# A nanobody against an archaeal VapC toxin

The target is a VapC family toxin from a type II toxin-antitoxin system of a Euryarchaeota archaeon.

Target sequence: MPADPATRGLGGEPLEICIGEESQGKPRSRTRGRGLIEVLDTRFFIEHFFSSDPPVREATRNRIQELRRRKEGVVPLIVIAEFTDQACRFAGRREAEAKAEAIVESGLQIRPLDPTMAVAAGCLRCTNRHVPLADCIIATVADSLGGRVVSDDSHFKQLRGIRVSWL

The binder is a nanobody of 116 residues, numbered sequentially along the chain rather than by an antibody scheme.

Starting design: EVQLVESGGGQVETGGSLRLSCQASGSSFDDSLLAWFRQRPGKEREFVATITGVDGGATYGSSVKGRFTISRDNAKSTVYLQMNSLKPEDTAVYYCYAYRRRKKSWGQGTQVTVSS

Backbone model:
């Protein structure tokens, strides 16, 4: 087996941590039967700011208000990056920056990716090769919080054990 | 693709009530954001009410709040609009609307006429 110690953990094979950290029955949620933490993906904010349909804008506005009130809304930091990229293409840089700042100041919890979640997201992507890495990161944040992803993107339904809903 | 068919329209006197139904066919009804719109004579189509798929939260346009109630029955793939205390200005064609996965579907509309 032609293995290079310097690249063994960085090759195309899953790391031992990905394989050795299989499900051990650890609870995914700390609170059951109540409102769950909701992790908002990029699609939510695109619809919130740019949809011309009143039902969509009302639904997103009310969801943000309720999540803020209950302190149950989470925005993964990568979502702000993806949103800014897409908003820039829709409406130009100035508008994108203004709306990204509105997300940052929304009162929702902004959640950065820490090293543990980064590795977990990589493992998730490794076993779900058709799901973009960004979606795997968002899903990992939701899983770590025992919550659900708020998205209309079908990629999340391909991830076993990930709860997803839309508006 | 979701196909939507409205029913329940008709003529009613001021102060009366009607219940509109919208039958959906196709996949993913349970996850769809559902709504009613209306187009009054000589006016643009306007929002009436919406109901979310995941938790059933409802929101209403200001002119109908307190008088109209939107509801859904996922087992029957049907969305309803209960219209109470009807006024002549509620006369319109009422349209069912569904939204999911960046796709919108509209019904053909049902006429509601409120006589004085």
């Amino acid at each position: 087996m032609p293995a290079d110690p310097a690249t063994r953990g960085l090759g195309g094979e899953p790391l031992e941590i990905c394989i050795g950290e299989e499900s051990q029955g650890k609870p995914r949620s700390r609170t059951r039967g109540r409102g769950l933490i909701e992790v908002l993906d990029t699609r939510f904010f695109i619809e919130h700011f740019f949809s011309s349909d009143p039902p969509v804008r009302e639904a997103t506005r009310n969801r943000i208000q309720e999540l803020r009130r209950r302190k149950e809304g989470v925005v993964p930091l990568i979502v702000i990056a993806e949103f800014t990229d897409q908003a820039c293409r829709f409406a130009g840089r100035r508008e994108a920056e203004a709306k990204a700042e509105a997300i940052v100041e929304s009162g929702l919890q902004i959640r950065p990716l820490d090293p543990t979640m980064a590795v977990a997201a990589g493992c998730l992507r490794c076993t779900n090769r058709h799901v973009p890495l960004a979606d795997c990161i968002i899903a990992t944040v939701a899983d770590s919080l025992g919550g659900r992803v708020v998205s209309d993107d079908s990629h999340f339904k391909q991830l076993r054990g990930i709860r997803v809903s839309w508006l | 693709e979701v196909q939507l068919v409205e029913s329940g329209g008709g003529q009613v006197e001021t102060g009366g009530s009607l219940r509109l139904s919208c039958q959906a066919s196709g996949s993913s009804f349970d996850d769809s954001l559902l709504a009613w719109f209306r187009q009054r004579p000589g006016k643009e189509r306007e929002f009436v009410a919406t109901i979310t798929g995941v938790d059933g939260g409802a929101t209403y346009g200001s002119s109908v709040k307190g008088r109209f109630t939107i509801s859904r029955d996922n087992a029957k793939s049907t969305v309803y609009l209960q219209m109470n205390s009807l006024k002549p200005e509620d006369t319109a064609v009422y349209y069912c609307y569904a939204y999911r996965r960046r796709k919108k579907s509209w019904g053909q509309g049902t006429q509601v006429t409120v006589s004085s």

The site on the target includes a helical stretch from P54 to R63, the nearby charged residues R43, E47 and D53, and the end of the chain at L167. Every structure and outcome here is computed, and none of these nanobodies has been made or measured. Each variant is built from the best design so far, called the working design, and compared with it.

## The P55 patch and the target's C-terminus

What does Y97D do in the binder's CDR3? Predicted binding is weaker. The tyrosine hydrogen-bonds to the target's D53 and rests against both D53 and P55. With aspartate there, the model cannot place the nanobody with confidence. A likely reason is that the substitution removes the ring and brings a negative charge toward an acidic residue. Y97 stays.

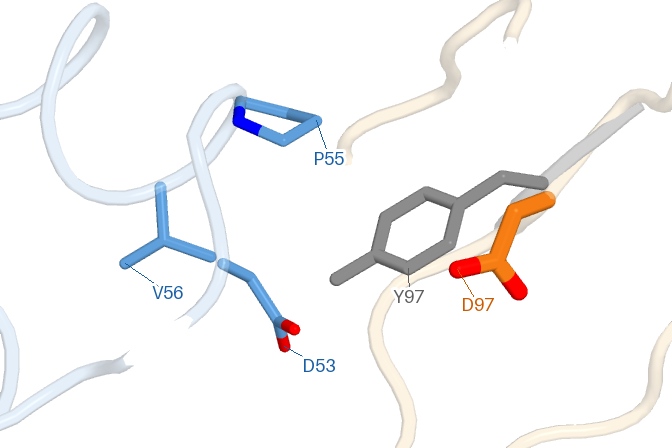
Y97D laid onto the earlier design's pose near the target's D53, P55 and V56, with the old side chain gray, the new one orange and target residues blue. Only one of the repeated predictions is pictured each time, with dashes for its possible hydrogen bonds; a bond that most other predictions lack is treated as absent in the text.

How does G53A fare in CDR2? It comes out far ahead in the prediction. Glycine and alanine both make a backbone-to-backbone hydrogen bond with the target's L167, but in the variant the binder's neighboring V54 also settles against that leucine. Alanine permits fewer backbone shapes than glycine, so it may steady the loop in a form that suits the end of the target chain. G53A enters the working design.

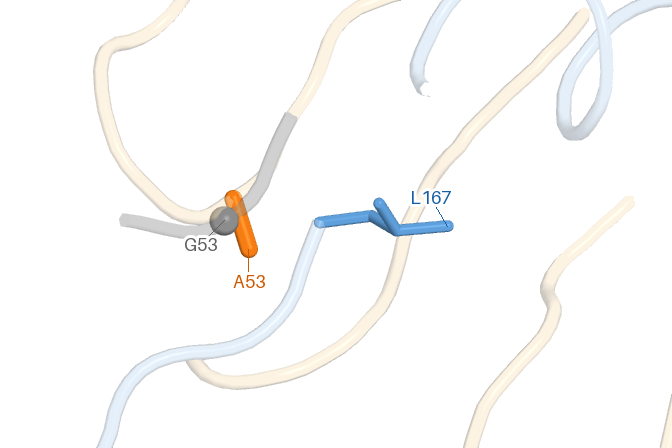
G53A beside the target's L167.

What follows from D31Y in CDR1? The predicted effect is strongly negative. The binder's D31 has no steady contact with the target, yet the tyrosine variant yields no reliable pose. The contacts do not explain this result, and the aspartate is retained.

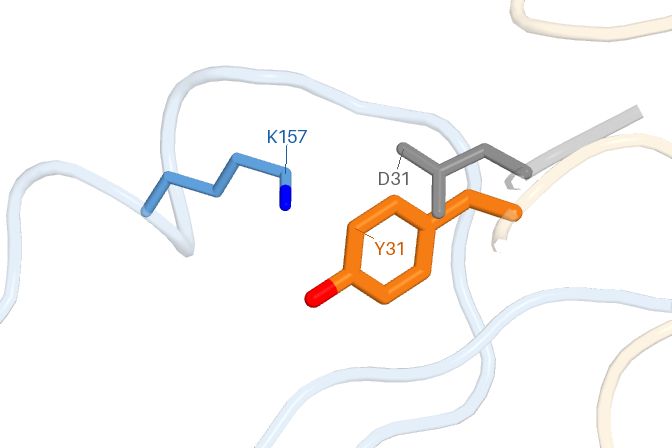
D31Y shown with the target's K157.

And A35E, further along CDR1? This variant is a much poorer predicted binder. The small alanine sits against the target's P55, and with glutamate no convincing complex emerges. A proline ring offers nothing to balance a charge, so the longer, acidic side chain probably fits badly in both size and chemistry. A35 is kept.

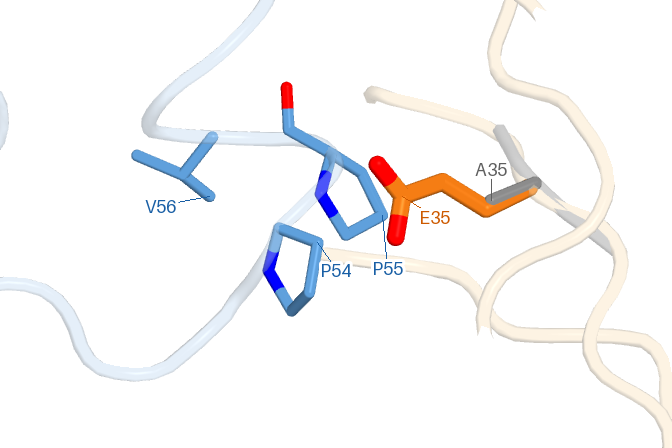
A35E overlaid on the earlier pose, with the target's P54, P55 and V56.

## Charged residues around the site

What happens with Y99R in CDR3? The substitution is computed to be favorable. Tyrosine hydrogen-bonds to the target's E47 and leans on V56. Arginine keeps the V56 contact and forms salt bridges with E47 and D53, its long chain carrying a positive charge to the acidic pair.

There are apparent costs, since the arginine lies near the target's positive R43 and the binder's K104 loses its own salt bridge to D53. The new pairing seems to outweigh them, and Y99R joins G53A in the working design.

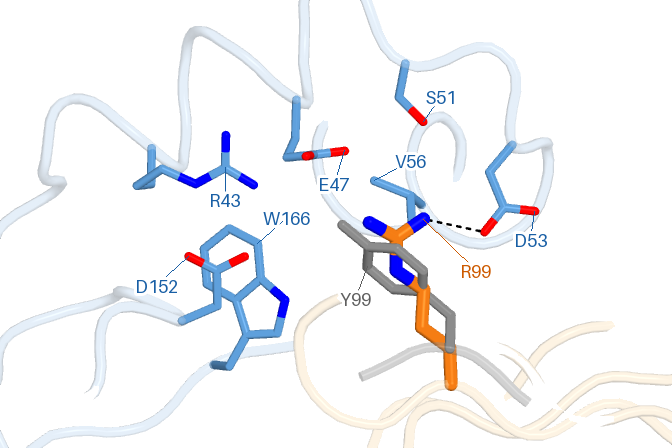
Y99R among the target's R43, E47, S51, D53, V56, D152 and W166.

Does D55E in CDR2 make a difference? Predicted binding is essentially unchanged. The binder's aspartate has no steady partner, while the longer glutamate reaches a salt bridge with the target's R70. It also approaches the target's negative E38, so attraction and repulsion may cancel. Elsewhere, the binder's R99 is no longer close to the target's R43. The substitution is not carried forward.

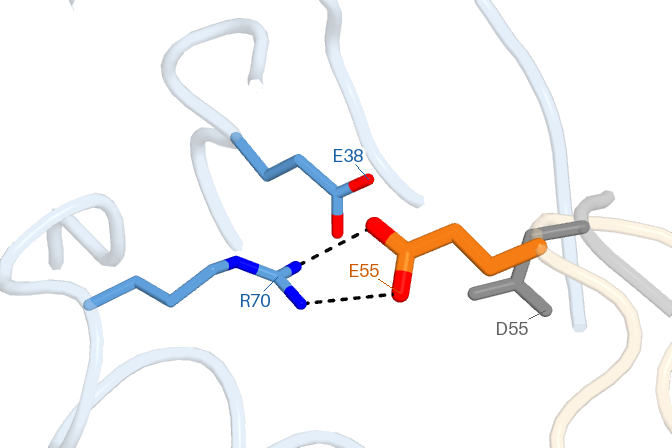
D55E with the target's E38 and R70.

## CDR2 and its neighbors

What is the effect of T50I at the start of CDR2? Predicted binding is much weaker. The threonine touches the target's P55, and the isoleucine variant has no dependable placement. A nonpolar side chain might seem suited to proline, but isoleucine is also larger and lacks the hydroxyl group. Either difference could upset a close fit, and T50 remains.

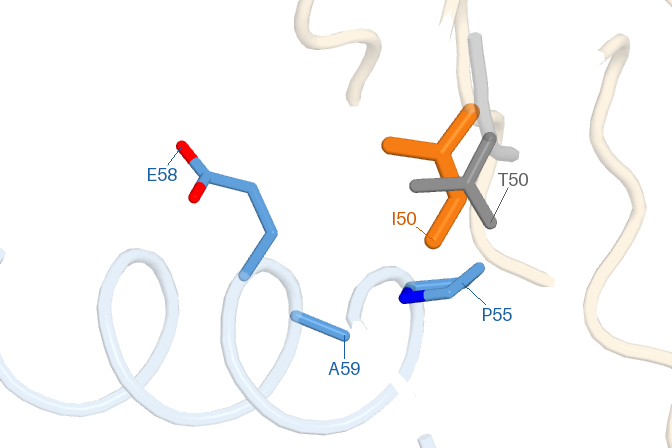
T50I near the target's P55, E58 and A59.

How do L33I in CDR1 and A53M in CDR2 perform together? The pair falls far behind in the prediction. Isoleucine keeps the leucine's contacts with the target's P55 and V56 and also reaches L167, while the binder's T50 gains a contact with the target's E58.

The losses are in CDR2. Methionine lies against the target's L167 but lacks the backbone hydrogen bond that alanine makes there. The binder's V54 loses both its backbone bond and its packing with L167, and T52 loses touch with that residue too. This suggests that the loop is dislodged, although neither substitution is tried alone and the blame cannot be divided. Neither is kept.

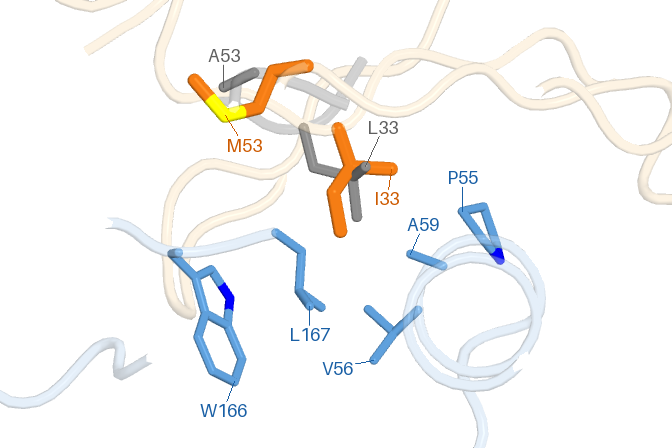
L33I and A53M with the target's P55, V56, A59, W166 and L167.

What about T52I with V54N, both in CDR2? Together they are computed to be highly unfavorable. In the working design, the binder's T52 contacts the target's L167, and V54 lies against R63 and L167 while bonding to the L167 backbone. In the variant, I52 meets the target's A59 and N62 instead, N54 has no steady partner, and the binder's A53 loses its backbone bond. The loop appears to let go of the target's C-terminus, though either substitution could be responsible. The working design is unchanged.

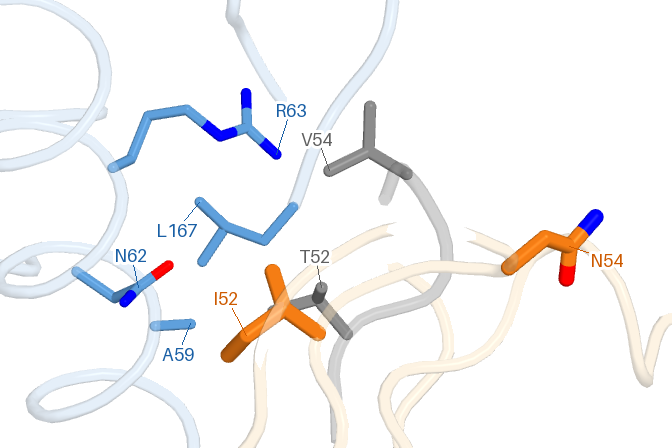
T52I and V54N with the target's A59, N62, R63 and L167, the old binder laid onto the new pose.

Where do G57S in CDR2 and R100Y in CDR3 lead? They give a better predicted binder. Neither original residue has a steady target contact, and the replacements only graze the surface, serine at the target's N62 and tyrosine at K157. Such faint contacts explain little. Serine may stiffen its loop, and removing the arginine may ease repulsion near the target's lysine, but the two effects are not separated. Both substitutions enter the working design.

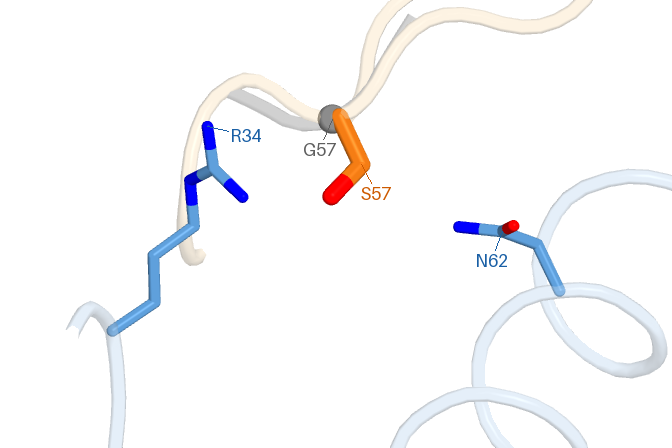
G57S with the target's R34 and N62.

What comes of pairing V54I with D55E in CDR2? The predicted effect is about neutral. Isoleucine rests on the target's R63 and L167 but does not show valine's backbone bond to L167. Where aspartate merely brushes the target's R63, glutamate lies against it and forms salt bridges with R63 and R70, again close to the like-charged E38. The binder's T52 also picks up the target's A59. Gains and losses may balance, and the pair is not adopted.

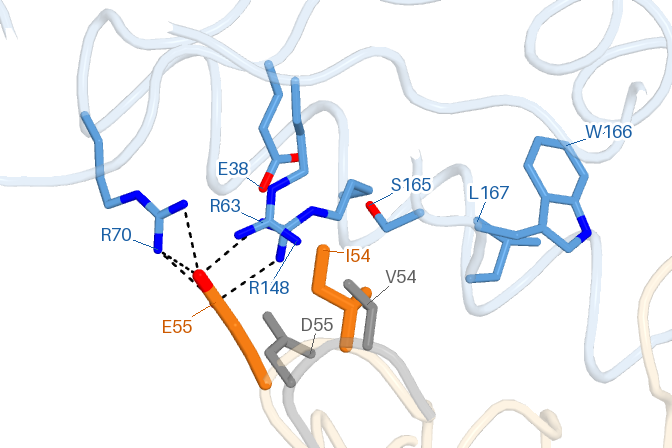
V54I and D55E among the target's E38, R63, R70, R148, S165, W166 and L167.

And V54L on its own? It finishes about level in the prediction. Leucine preserves valine's backbone bond and side-chain contact with the target's L167 and adds a contact with R63. The position seems to tolerate a somewhat larger nonpolar residue without profiting from it, so V54 stays.

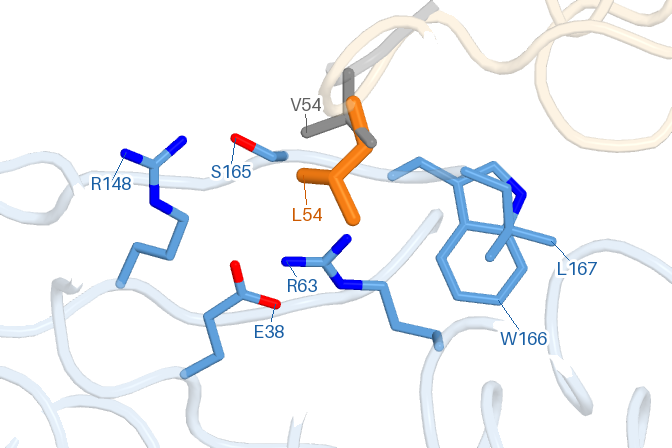
V54L with the target's E38, R63, R148, S165, W166 and L167.

## The surface facing P55, V56 and D53

How does L33N in CDR1 compare with the working design? Predicted binding is far weaker. The leucine covers the target's P55 and V56, and with asparagine the model finds no trustworthy arrangement of the complex. The two side chains are not very different in size, so the likely problem is a polar amide facing a nonpolar patch. L33 is retained.

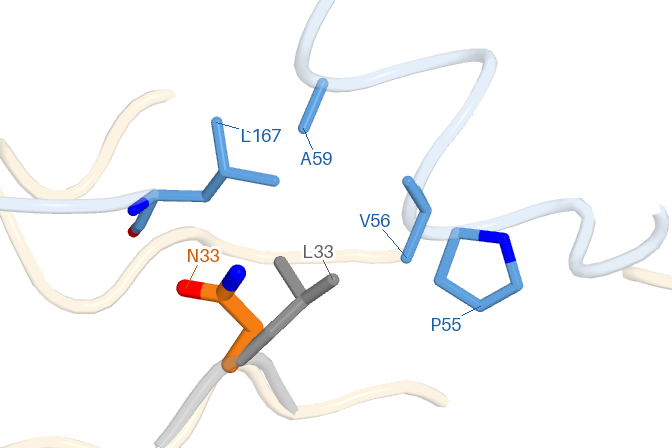
L33N laid onto the earlier pose, with the target's P55, V56, A59 and L167.

What do L33F and A35H do together in CDR1? Their predicted effect is sharply negative. Both original residues contact the target's P55, with the leucine also touching V56, and the variant cannot be positioned with confidence. Two rings in place of smaller aliphatic side chains may crowd the proline, but the share of each is unknown. Both substitutions are dropped.

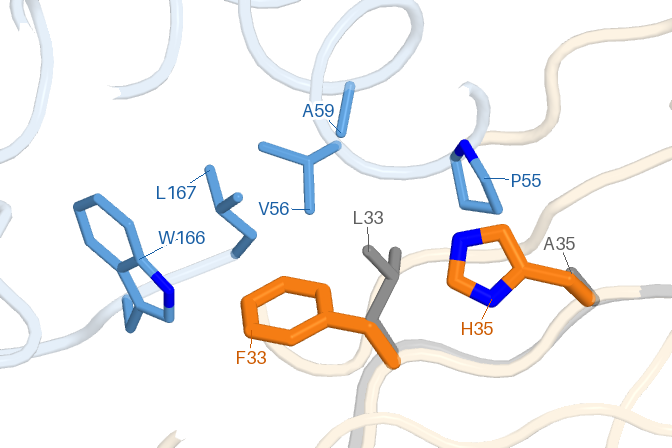
L33F and A35H overlaid on the earlier pose, with the target's P55, V56, A59, W166 and L167.

What does T50W bring to CDR2? It makes a far poorer predicted binder. The threonine's contact with the target's P55 gives way to an uncertain pose, as it does with isoleucine. Both replacements are bulkier and lack the hydroxyl, which is consistent with a tight space suited to a small residue. T50 stays.

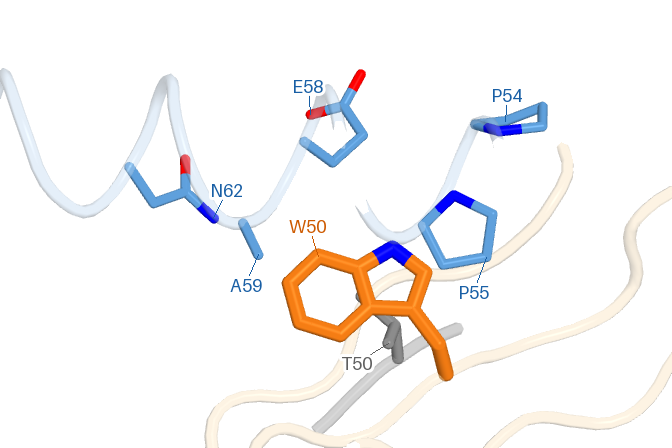
T50W laid onto the earlier pose, with the target's P54, P55, E58, A59 and N62.

What is the result of R99N with K104N in CDR3? This variant comes out far behind in the prediction. The arginine forms salt bridges with the target's E47 and D53 and lies against V56, whereas the short, neutral asparagine only skims D53 and V56. Position 104 makes just a glancing contact with D53 before and after, and the binder's T52 gains a contact with the target's A59. The lost salt bridges are the likeliest cause, though both substitutions remove positive charge and neither is isolated. R99 and K104 are kept.

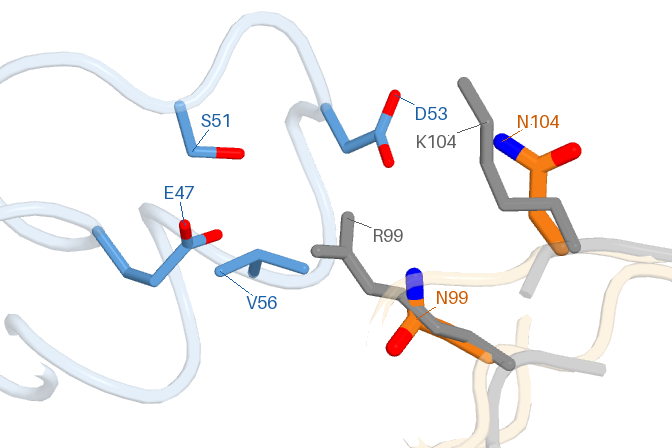
R99N and K104N with the target's E47, S51, D53 and V56.

## The interface as a whole

The best design overall carries G53A, G57S, Y99R and R100Y. Its predicted binding is much stronger than that of the starting design, and its interface is modelled with confidence.

Final design: EVQLVESGGGQVETGGSLRLSCQASGSSFDDSLLAWFRQRPGKEREFVATITAVDGSATYGSSVKGRFTISRDNAKSTVYLQMNSLKPEDTAVYYCYARYRRKKSWGQGTQVTVSS

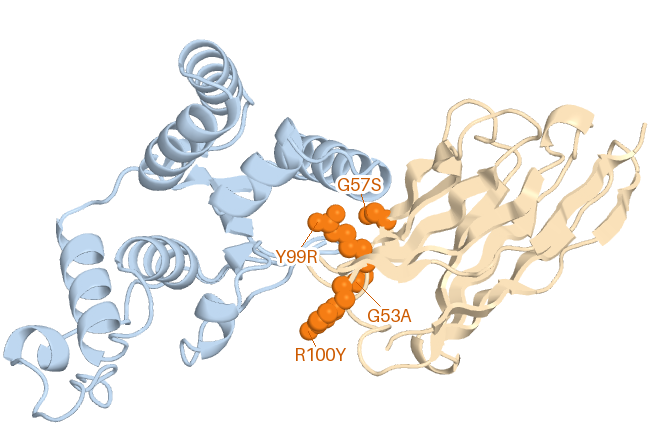
The final complex, with the target pale blue, the binder pale orange and the side chains that differ from the start as orange spheres.

Around the target's P55, the predictions favor a close, largely nonpolar fit. The binder supplies an aliphatic L33, small side chains at A35 and T50, and the ring of Y97, which also hydrogen-bonds to the target's D53. Its framework residues F37 and F47 complete this surface but are never varied.

At the target's L167, the predictions favor a CDR2 that keeps its backbone hydrogen bonds, with T52 alongside, alanine at binder position 53 and a nonpolar residue such as valine or leucine at 54. Facing the target's E47 and D53, they favor the long, positive arginine at binder position 99. The binder's S57 and Y100 are supported only as a pair, and extra salt bridges from its position 55 bring no computed gain.

The changes to avoid, according to the predictions, are added charge or bulk against the target's P55, a polar residue at binder position 33, the unexplained D31Y, and any that pull CDR2 away from the target's L167 or strip positive charge from the CDR3 residues facing its acidic pair.